Shaping a minibinder against HsaB

A stretch of extended backbone offers hydrogen bonds to a partner, but water offers them too, so a binder must also fit the side chains around it. That was the problem posed by HsaB, the reductase subunit of a flavin-dependent monooxygenase. The site combined its N-terminal segment with a neighbouring surface of mixed polar and nonpolar residues. All structures here were computed, and every change in binding was predicted rather than measured.

Target sequence: MSSHLASGIAPERFKKVFRRYPAGVVVVTADAGRGPVGFTATSLTSLSLAPPLVSFGIALTGSSWPTIERASSAVVNFLGAEQEPLARTFATSGIDRFAAPTAWRRLPEGEPVLDGVAGWLRLSIQQIVPAGDHRIVVGRVEEAAHDDGRRPLLFHDGRYLAL

Starting binder, 85 residues: SIREKVIRAFEEFFRENRAEFERILGGPLRLLPDVEFSNGLTLSGQPEDVYTFRFDNGSAADVYLAVNPDNDDDDEMFVQAYRED

In silico complex, binder last:
């Protein structure tokens, strides 16, 4: 077992500021050959157009990290305003997130994608950068899809909101 | 249990690193016996289980365990020590 000691600001002081920052809600999905995984995230960032890059954070304590660590690809699913239950499912520990009623399918390349999303990006994983108790995953966008008829799901002050 | 594993690992880590904890938090320190558990979310909305250990001067350590499902020897423990004041 490796152990890491750090010191710093009390967690509640940090969180109190960040609760004021609204974010879009995505679910990152992947399958490295041992079955689908996925987790809800609000840390998606666009990085570059040439080449087309995005990044997201993943907690080392999360159940999806062992799969993401091994994966060569992932999908970012942009959740629609009606999909708060799906966001909650992919933020819940200790359940099979891909069991019914979760509606999902595989892309031809094998990655899981969630049905009914506002859009999705298929990524090839380029780099994983250490960041404390998290990793920053940089992905190159290989394929994209969107649904013009769907409004985004937001997360703000611990609550899901629709635009 | 995961709770018992965290408690044993943290108590051993504290014993081995007492001087560093006392430098960071202001010592001398006595570890209090009660351990708090919180099932919360990270700032990005991901699930995060936190075990909070408290010291007699009001300081604390939040402990996170990253479990390797294939090998317990590859587990990682993250400890954030902080003063409340």
């Amino acid at each position: 077992m490796s152990s890491h000691l750090a010191s710093g600001i009390a967690p509640e002081r940090f969180k109190k500021v960040f609760r004021r920052y609204p974010a879009g809600v995505v679910v990152v999905t992947a399958d490295a050959g041992r079955g689908p995984v996925g987790f809800t995230a609000t840390s998606l960032t666009s990085l570059s157009l040439a080449p087309p890059l995005v990044s997201f954070g993943i907690a080392l304590t999360g159940s999806s990290w062992p799969t993401i660590e091994r994966a060569s690809s992932a999908v970012v699913n942009f959740l629609g305003a009606e999909q708060e239950p799906l966001a909650r499912t992919f933020a819940t520990s200790g359940i099979d997130r891909f069991a019914a009623p979760t509606a999902w399918r595989r892309l031809p390349e094998g990655e899981p994608v969630l049905d009914g999303v506002a859009g999705w990006l298929r990524l090839s994983i380029q780099q994983i950068v250490p960041a404390g108790d998290h990793r920053i995953v940089v992905g190159r966008v290989e394929e994209a899809a969107h649904d013009d008829g769907r409004r985004p799901l937001l997360f703000h002050d611990g609550r899901y909101l629709a635009l | 249990s995961i709770r018992e594993k965290v408690i044993r690992a943290f108590e051993e880590f504290f014993r081995e690193n007492r001087a560093e904890f006392e430098r960071i938090l202001g010592g001398p320190l006595r570890l209090l016996p009660d351990v708090e558990f919180s099932n919360g979310l990270t700032l990005s909305g991901q699930p995060e289980d936190v075990y909070t250990f408290r010291f007699d001067n009001g300081s604390a350590a939040d402990v996170y365990l990253a479990v390797n499902p294939d090998n317990d020897d590859d587990d990682e423990m993250f400890v954030q020590a902080y003063r409340e004041d």

In the starting model, the binder's fourth strand paired with the target's N-terminal segment through the backbones of Met77, Val79 and Ala81. Its first helix covered target Met1 and Leu5, while its second strand reached target Phe39 and Ala91. Each candidate carried one mutation and was compared with the reference, meaning the best design up to that point.

The first candidate, L43Y, changed a binder loop and left predicted affinity about the same. Leu43 had rested against target Phe14, Lys15 and Phe18. Tyrosine kept both phenylalanines but exchanged Lys15 for Pro11, and binder Gln80 gained a hydrogen bond to the backbone of target Ile9. Either side chain seemed able to cover this nonpolar patch, and the starting design remained the reference.

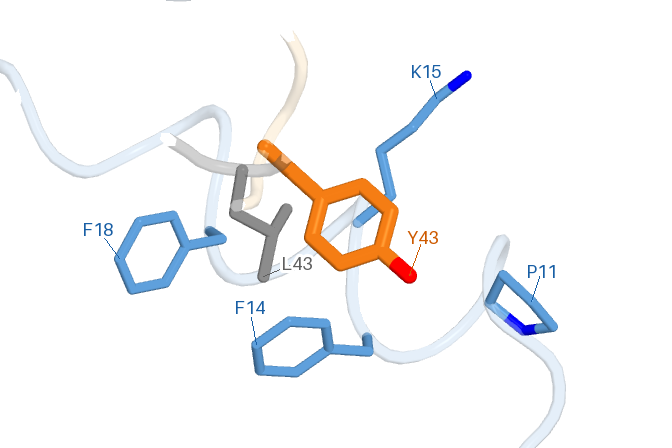
L43Y is shown with the old side chain in gray, the new one in orange, and target Pro11, Phe14, Lys15 and Phe18 in blue. These views use one predicted model apiece and draw its polar contacts as dashes; the description keeps to bonds found in a majority of the models.

L65P, in the binder's third strand, scored below the reference. Leu65 had packed against target Met1, whereas proline only grazed target Thr61. Some new packing appeared elsewhere, but hydrogen bonds from binder Asp73 to target Met1 and from binder Glu76 to target His4 disappeared. Proline lacks a backbone NH and fits poorly in strands, which may have compounded the loss of the leucine.

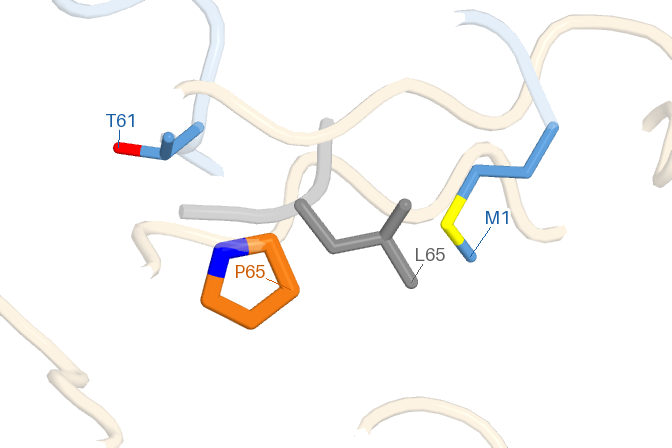
L65P is shown with target Met1 and Thr61.

With Q80Y, in the fourth strand, predicted affinity was higher. Glutamine had packed only against target Ser7. Tyrosine lay along Ala6, Ser7, Gly8 and Pro11 and hydrogen-bonded to the backbone of Gly8 and Ile9. Small residues leave their backbone accessible, which probably suited a broad ring tipped with a hydroxyl. The mutation was carried forward.

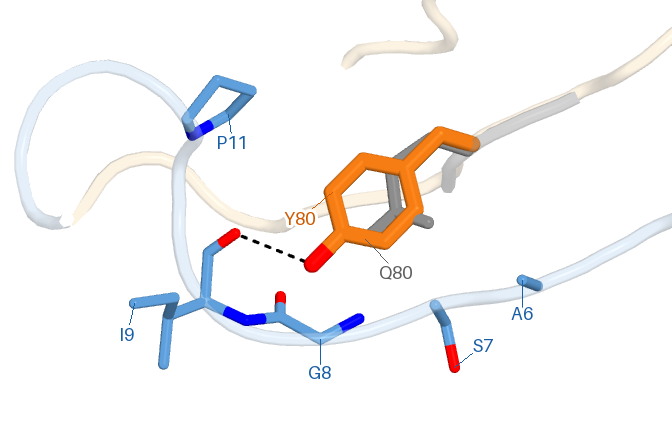
Q80Y is shown with target Ala6 through Ile9 and Pro11.

G45M, in the second strand, outperformed the new reference in silico. Glycine had made only glancing contact with the target. Methionine reached target Thr40, Thr42, Phe155 and Tyr160, although neighbouring binder Ser44 lost part of its hydrogen bonding to Thr42. A flexible, sulfur-containing side chain sits well against aromatic rings, and filling this space apparently outweighed the loss. Met45 joined Tyr80 in the reference.

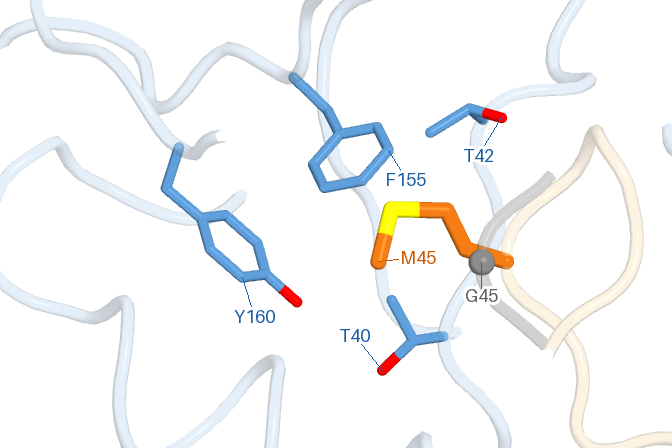
G45M is shown with target Thr40, Thr42, Phe155 and Tyr160.

D85R reversed the side-chain charge at the binder's C-terminus and scored level with the reference. Neither residue held a lasting contact with the target, so the charge presumably had little to act on. Asp85 stayed.

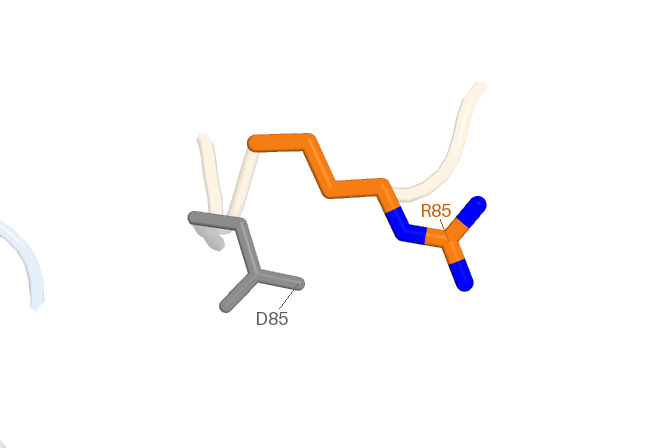
D85R is shown with no target residue near enough to be drawn.

The candidate bearing E48V, in the second strand, scored above the reference. Glu48 had placed its negative charge near target Asp133. Valine only brushed target Thr61, and elsewhere binder Glu20 settled against target Leu5. Since valine itself added so little contact, relief of charge repulsion was the likeliest explanation. This candidate became the reference.

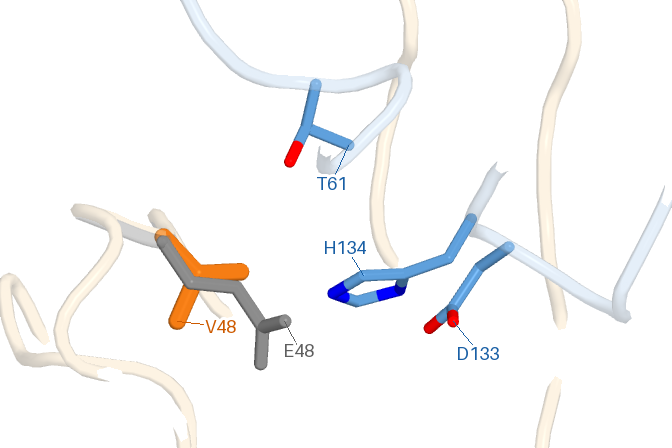
E48V is shown with target Thr61, Asp133 and His134.

E76A, in the fourth strand, made no clear difference to predicted affinity. The glutamate's hydrogen bond to target His4 vanished, leaving alanine in faint contact with target Ser2 and His4, while binder Asp85 gained a salt bridge to target Arg13. The hydrogen bond may have been worth little, or the new pairing may have offset it. The mutation was not kept.

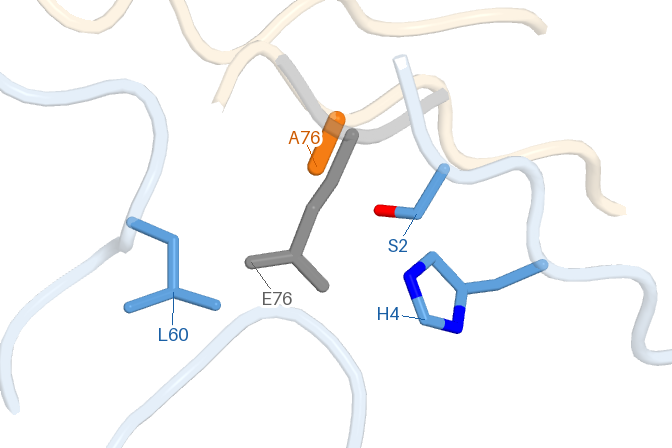
E76A is shown with target Ser2, His4 and Leu60.

Y80N revisited the fourth strand and underperformed in silico. Asparagine merely skimmed the target stretch from Ala6 to Pro11 and lacked tyrosine's hydrogen bonds to Gly8 and Ile9. An amide can bond to backbone, but this one was probably too short to reach it or to replace the ring's packing. Tyr80 was retained.

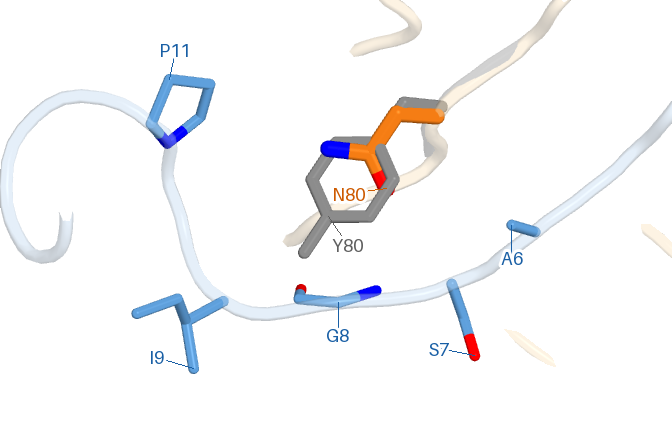
Y80N is shown with target Ala6 through Ile9 and Pro11.

After A66H, in the third strand, predicted affinity was far lower. Alanine had fitted against target Leu60 and Thr61. Histidine still touched Leu60 and even hydrogen-bonded to its backbone, but the Thr61 contact was lost, as was the bond from binder Glu76 to target His4. The ring probably crowded a close-fitting spot, a cost that a new hydrogen bond need not repay. Ala66 stayed.

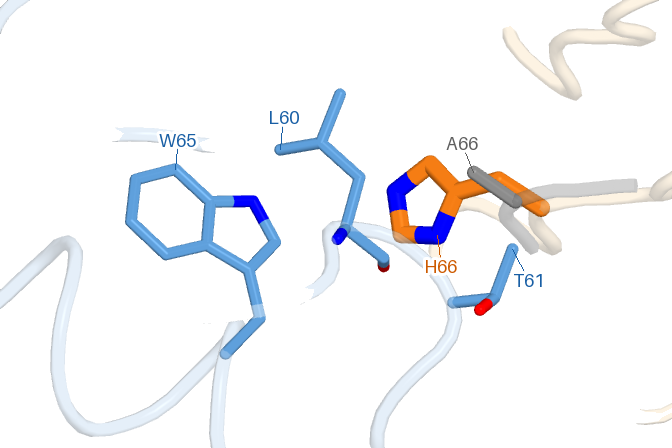
A66H is shown with target Leu60, Thr61 and Trp65.

P69N, in the loop after the third strand, scored about the same as the reference and was set aside. The binder's proline had leaned on target Pro66, while asparagine found no stable partner. That small nonpolar contact appeared dispensable.

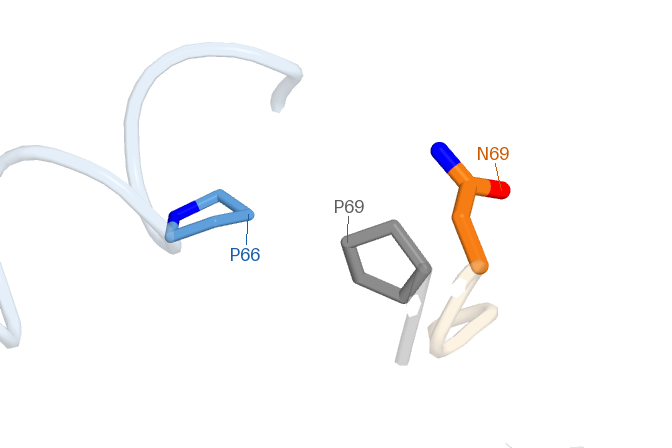
P69N is shown with target Pro66.

D70W, in the same loop, left predicted affinity essentially unchanged. Aspartate had scarcely reached target Arg34, whereas tryptophan packed against target Pro66. Meanwhile binder Glu20 lost contact with target Leu5, and binder Asp73 lost its backbone hydrogen bond to target Met1. Gains and losses may have cancelled, and the reference stood.

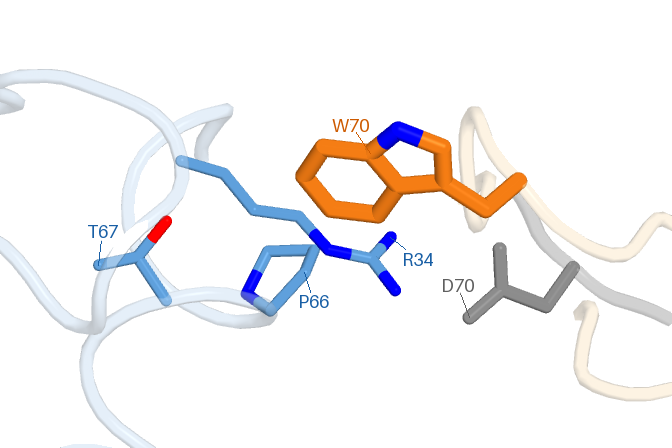
D70W is shown with target Arg34, Pro66 and Thr67.

I24V shortened a side chain in the first helix and performed on a par with the reference in silico. Both residues touched target Ser7, suggesting that isoleucine's extra carbon contributed little. Ile24 remained.

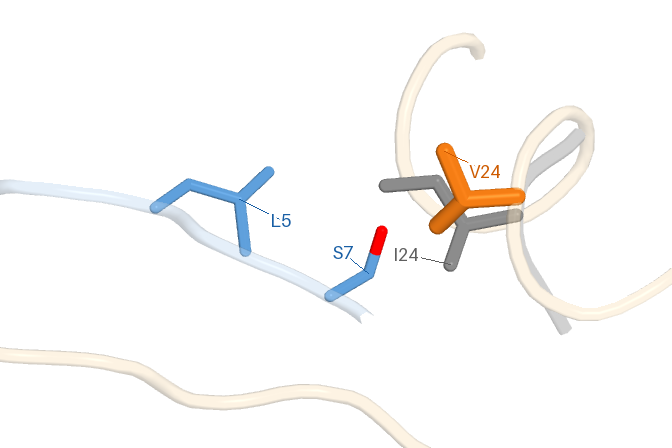
I24V is shown with target Leu5 and Ser7.

Y80Q restored the original fourth-strand residue and scored below the reference. Packing shrank back to target Ser7, and the hydrogen bonds to the backbone of target Gly8 and Ile9 were lost. The reversal indicated that tyrosine still mattered with Met45 and Val48 present, so it stayed.

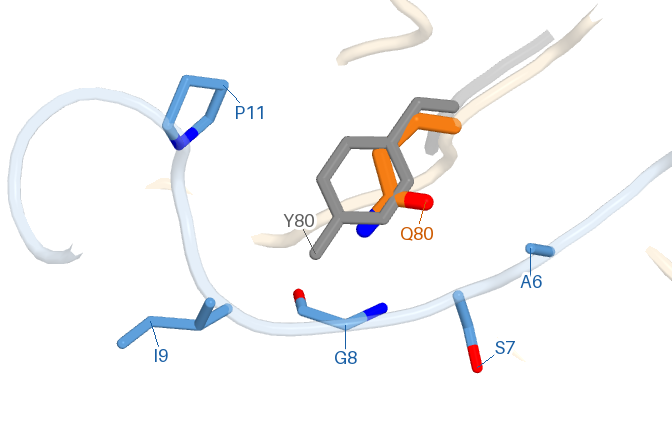
Y80Q is shown with target Ala6 through Ile9 and Pro11.

Y82I, further along that strand, underperformed by a wide margin in silico. Tyr82 had lain against target Ala10 and Pro11, but the candidate could not be placed reliably on the target, so its contacts were unknown. Aromatic rings often stack well on proline, and losing that arrangement was a possible, unconfirmed cause. The reference kept Tyr82.

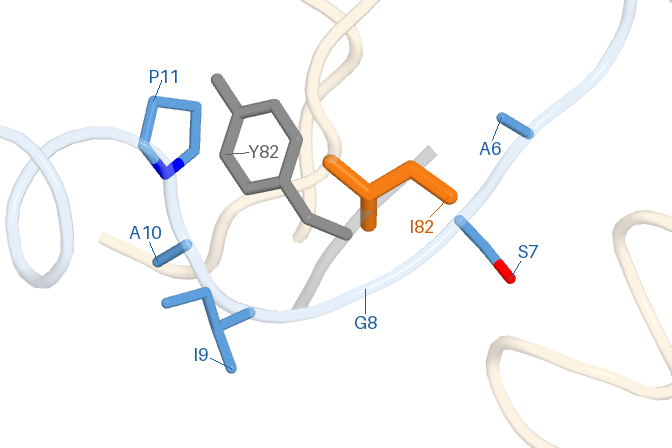
Y82I is laid onto the earlier design's pose, with target Ala6 through Pro11.

With Y80T, predicted affinity fell far below that of the reference. In place of tyrosine's packing and hydrogen bonds, threonine made only marginal contact with target Ala6 and Gly8. Threonine generally suits strands, so inadequate reach seemed the likelier problem, though the contacts did not fully explain why the drop was so large. The mutation was discarded.

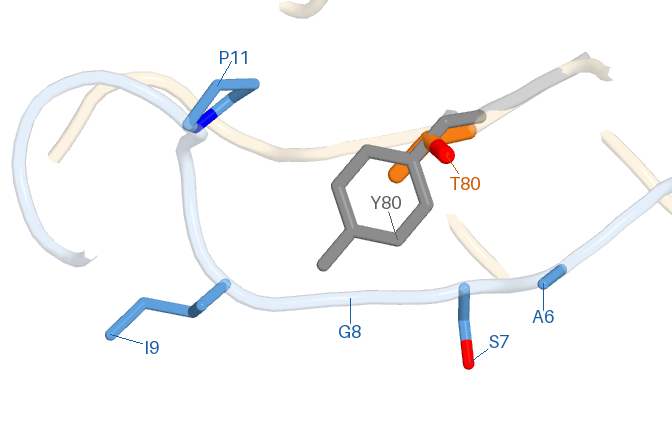
Y80T is shown with target Ala6 through Ile9 and Pro11.

L65R, in the third strand, scored far below the reference and was not kept. Like proline, arginine gave up the packing against target Met1 and hardly met target Thr61. The hydrogen bonds from binder Asp73 and Glu76 to target Met1 and His4 again disappeared. That such different replacements caused the same losses suggested that leucine's nonpolar side chain helped seat the target's N-terminus.

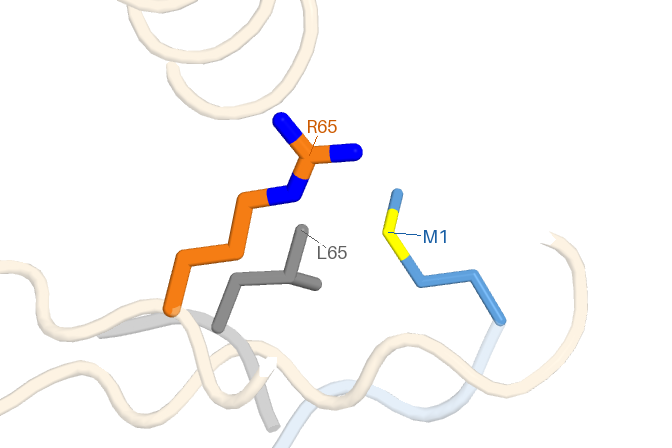
L65R is shown with target Met1.

The best design overall combined G45M, E48V and Q80Y. Its predicted affinity was far higher than that of the starting binder, and its interface was modelled with confidence.

Final binder: SIREKVIRAFEEFFRENRAEFERILGGPLRLLPDVEFSNGLTLSMQPVDVYTFRFDNGSAADVYLAVNPDNDDDDEMFVYAYRED

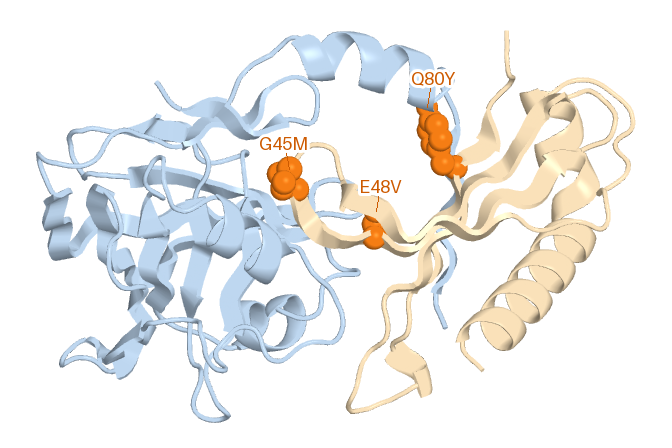
The whole final complex is shown with the target in pale blue, the binder in pale orange, and the side chains that differ from the start as orange spheres.

Taken together, the predictions favoured a binder that paired its fourth strand with the target's N-terminal segment and surrounded that pairing with well-fitted side chains. They favoured tyrosine at binder position 80 for packing and hydrogen bonds to the target backbone, tyrosine at 82 against target Ala10 and Pro11, and leucine at 65 against target Met1. Beside this strand, they preferred methionine at 45 to reach target Phe155 and Tyr160, a small alanine at 66, and an uncharged valine at 48. Binder positions 24, 43, 69, 70, 76 and 85 each tolerated the one replacement tried, without benefit. The choices to avoid, by these predictions, were smaller polar residues at 80, isoleucine at 82, proline or arginine at 65, a bulky ring at 66, and a negative charge near target Asp133.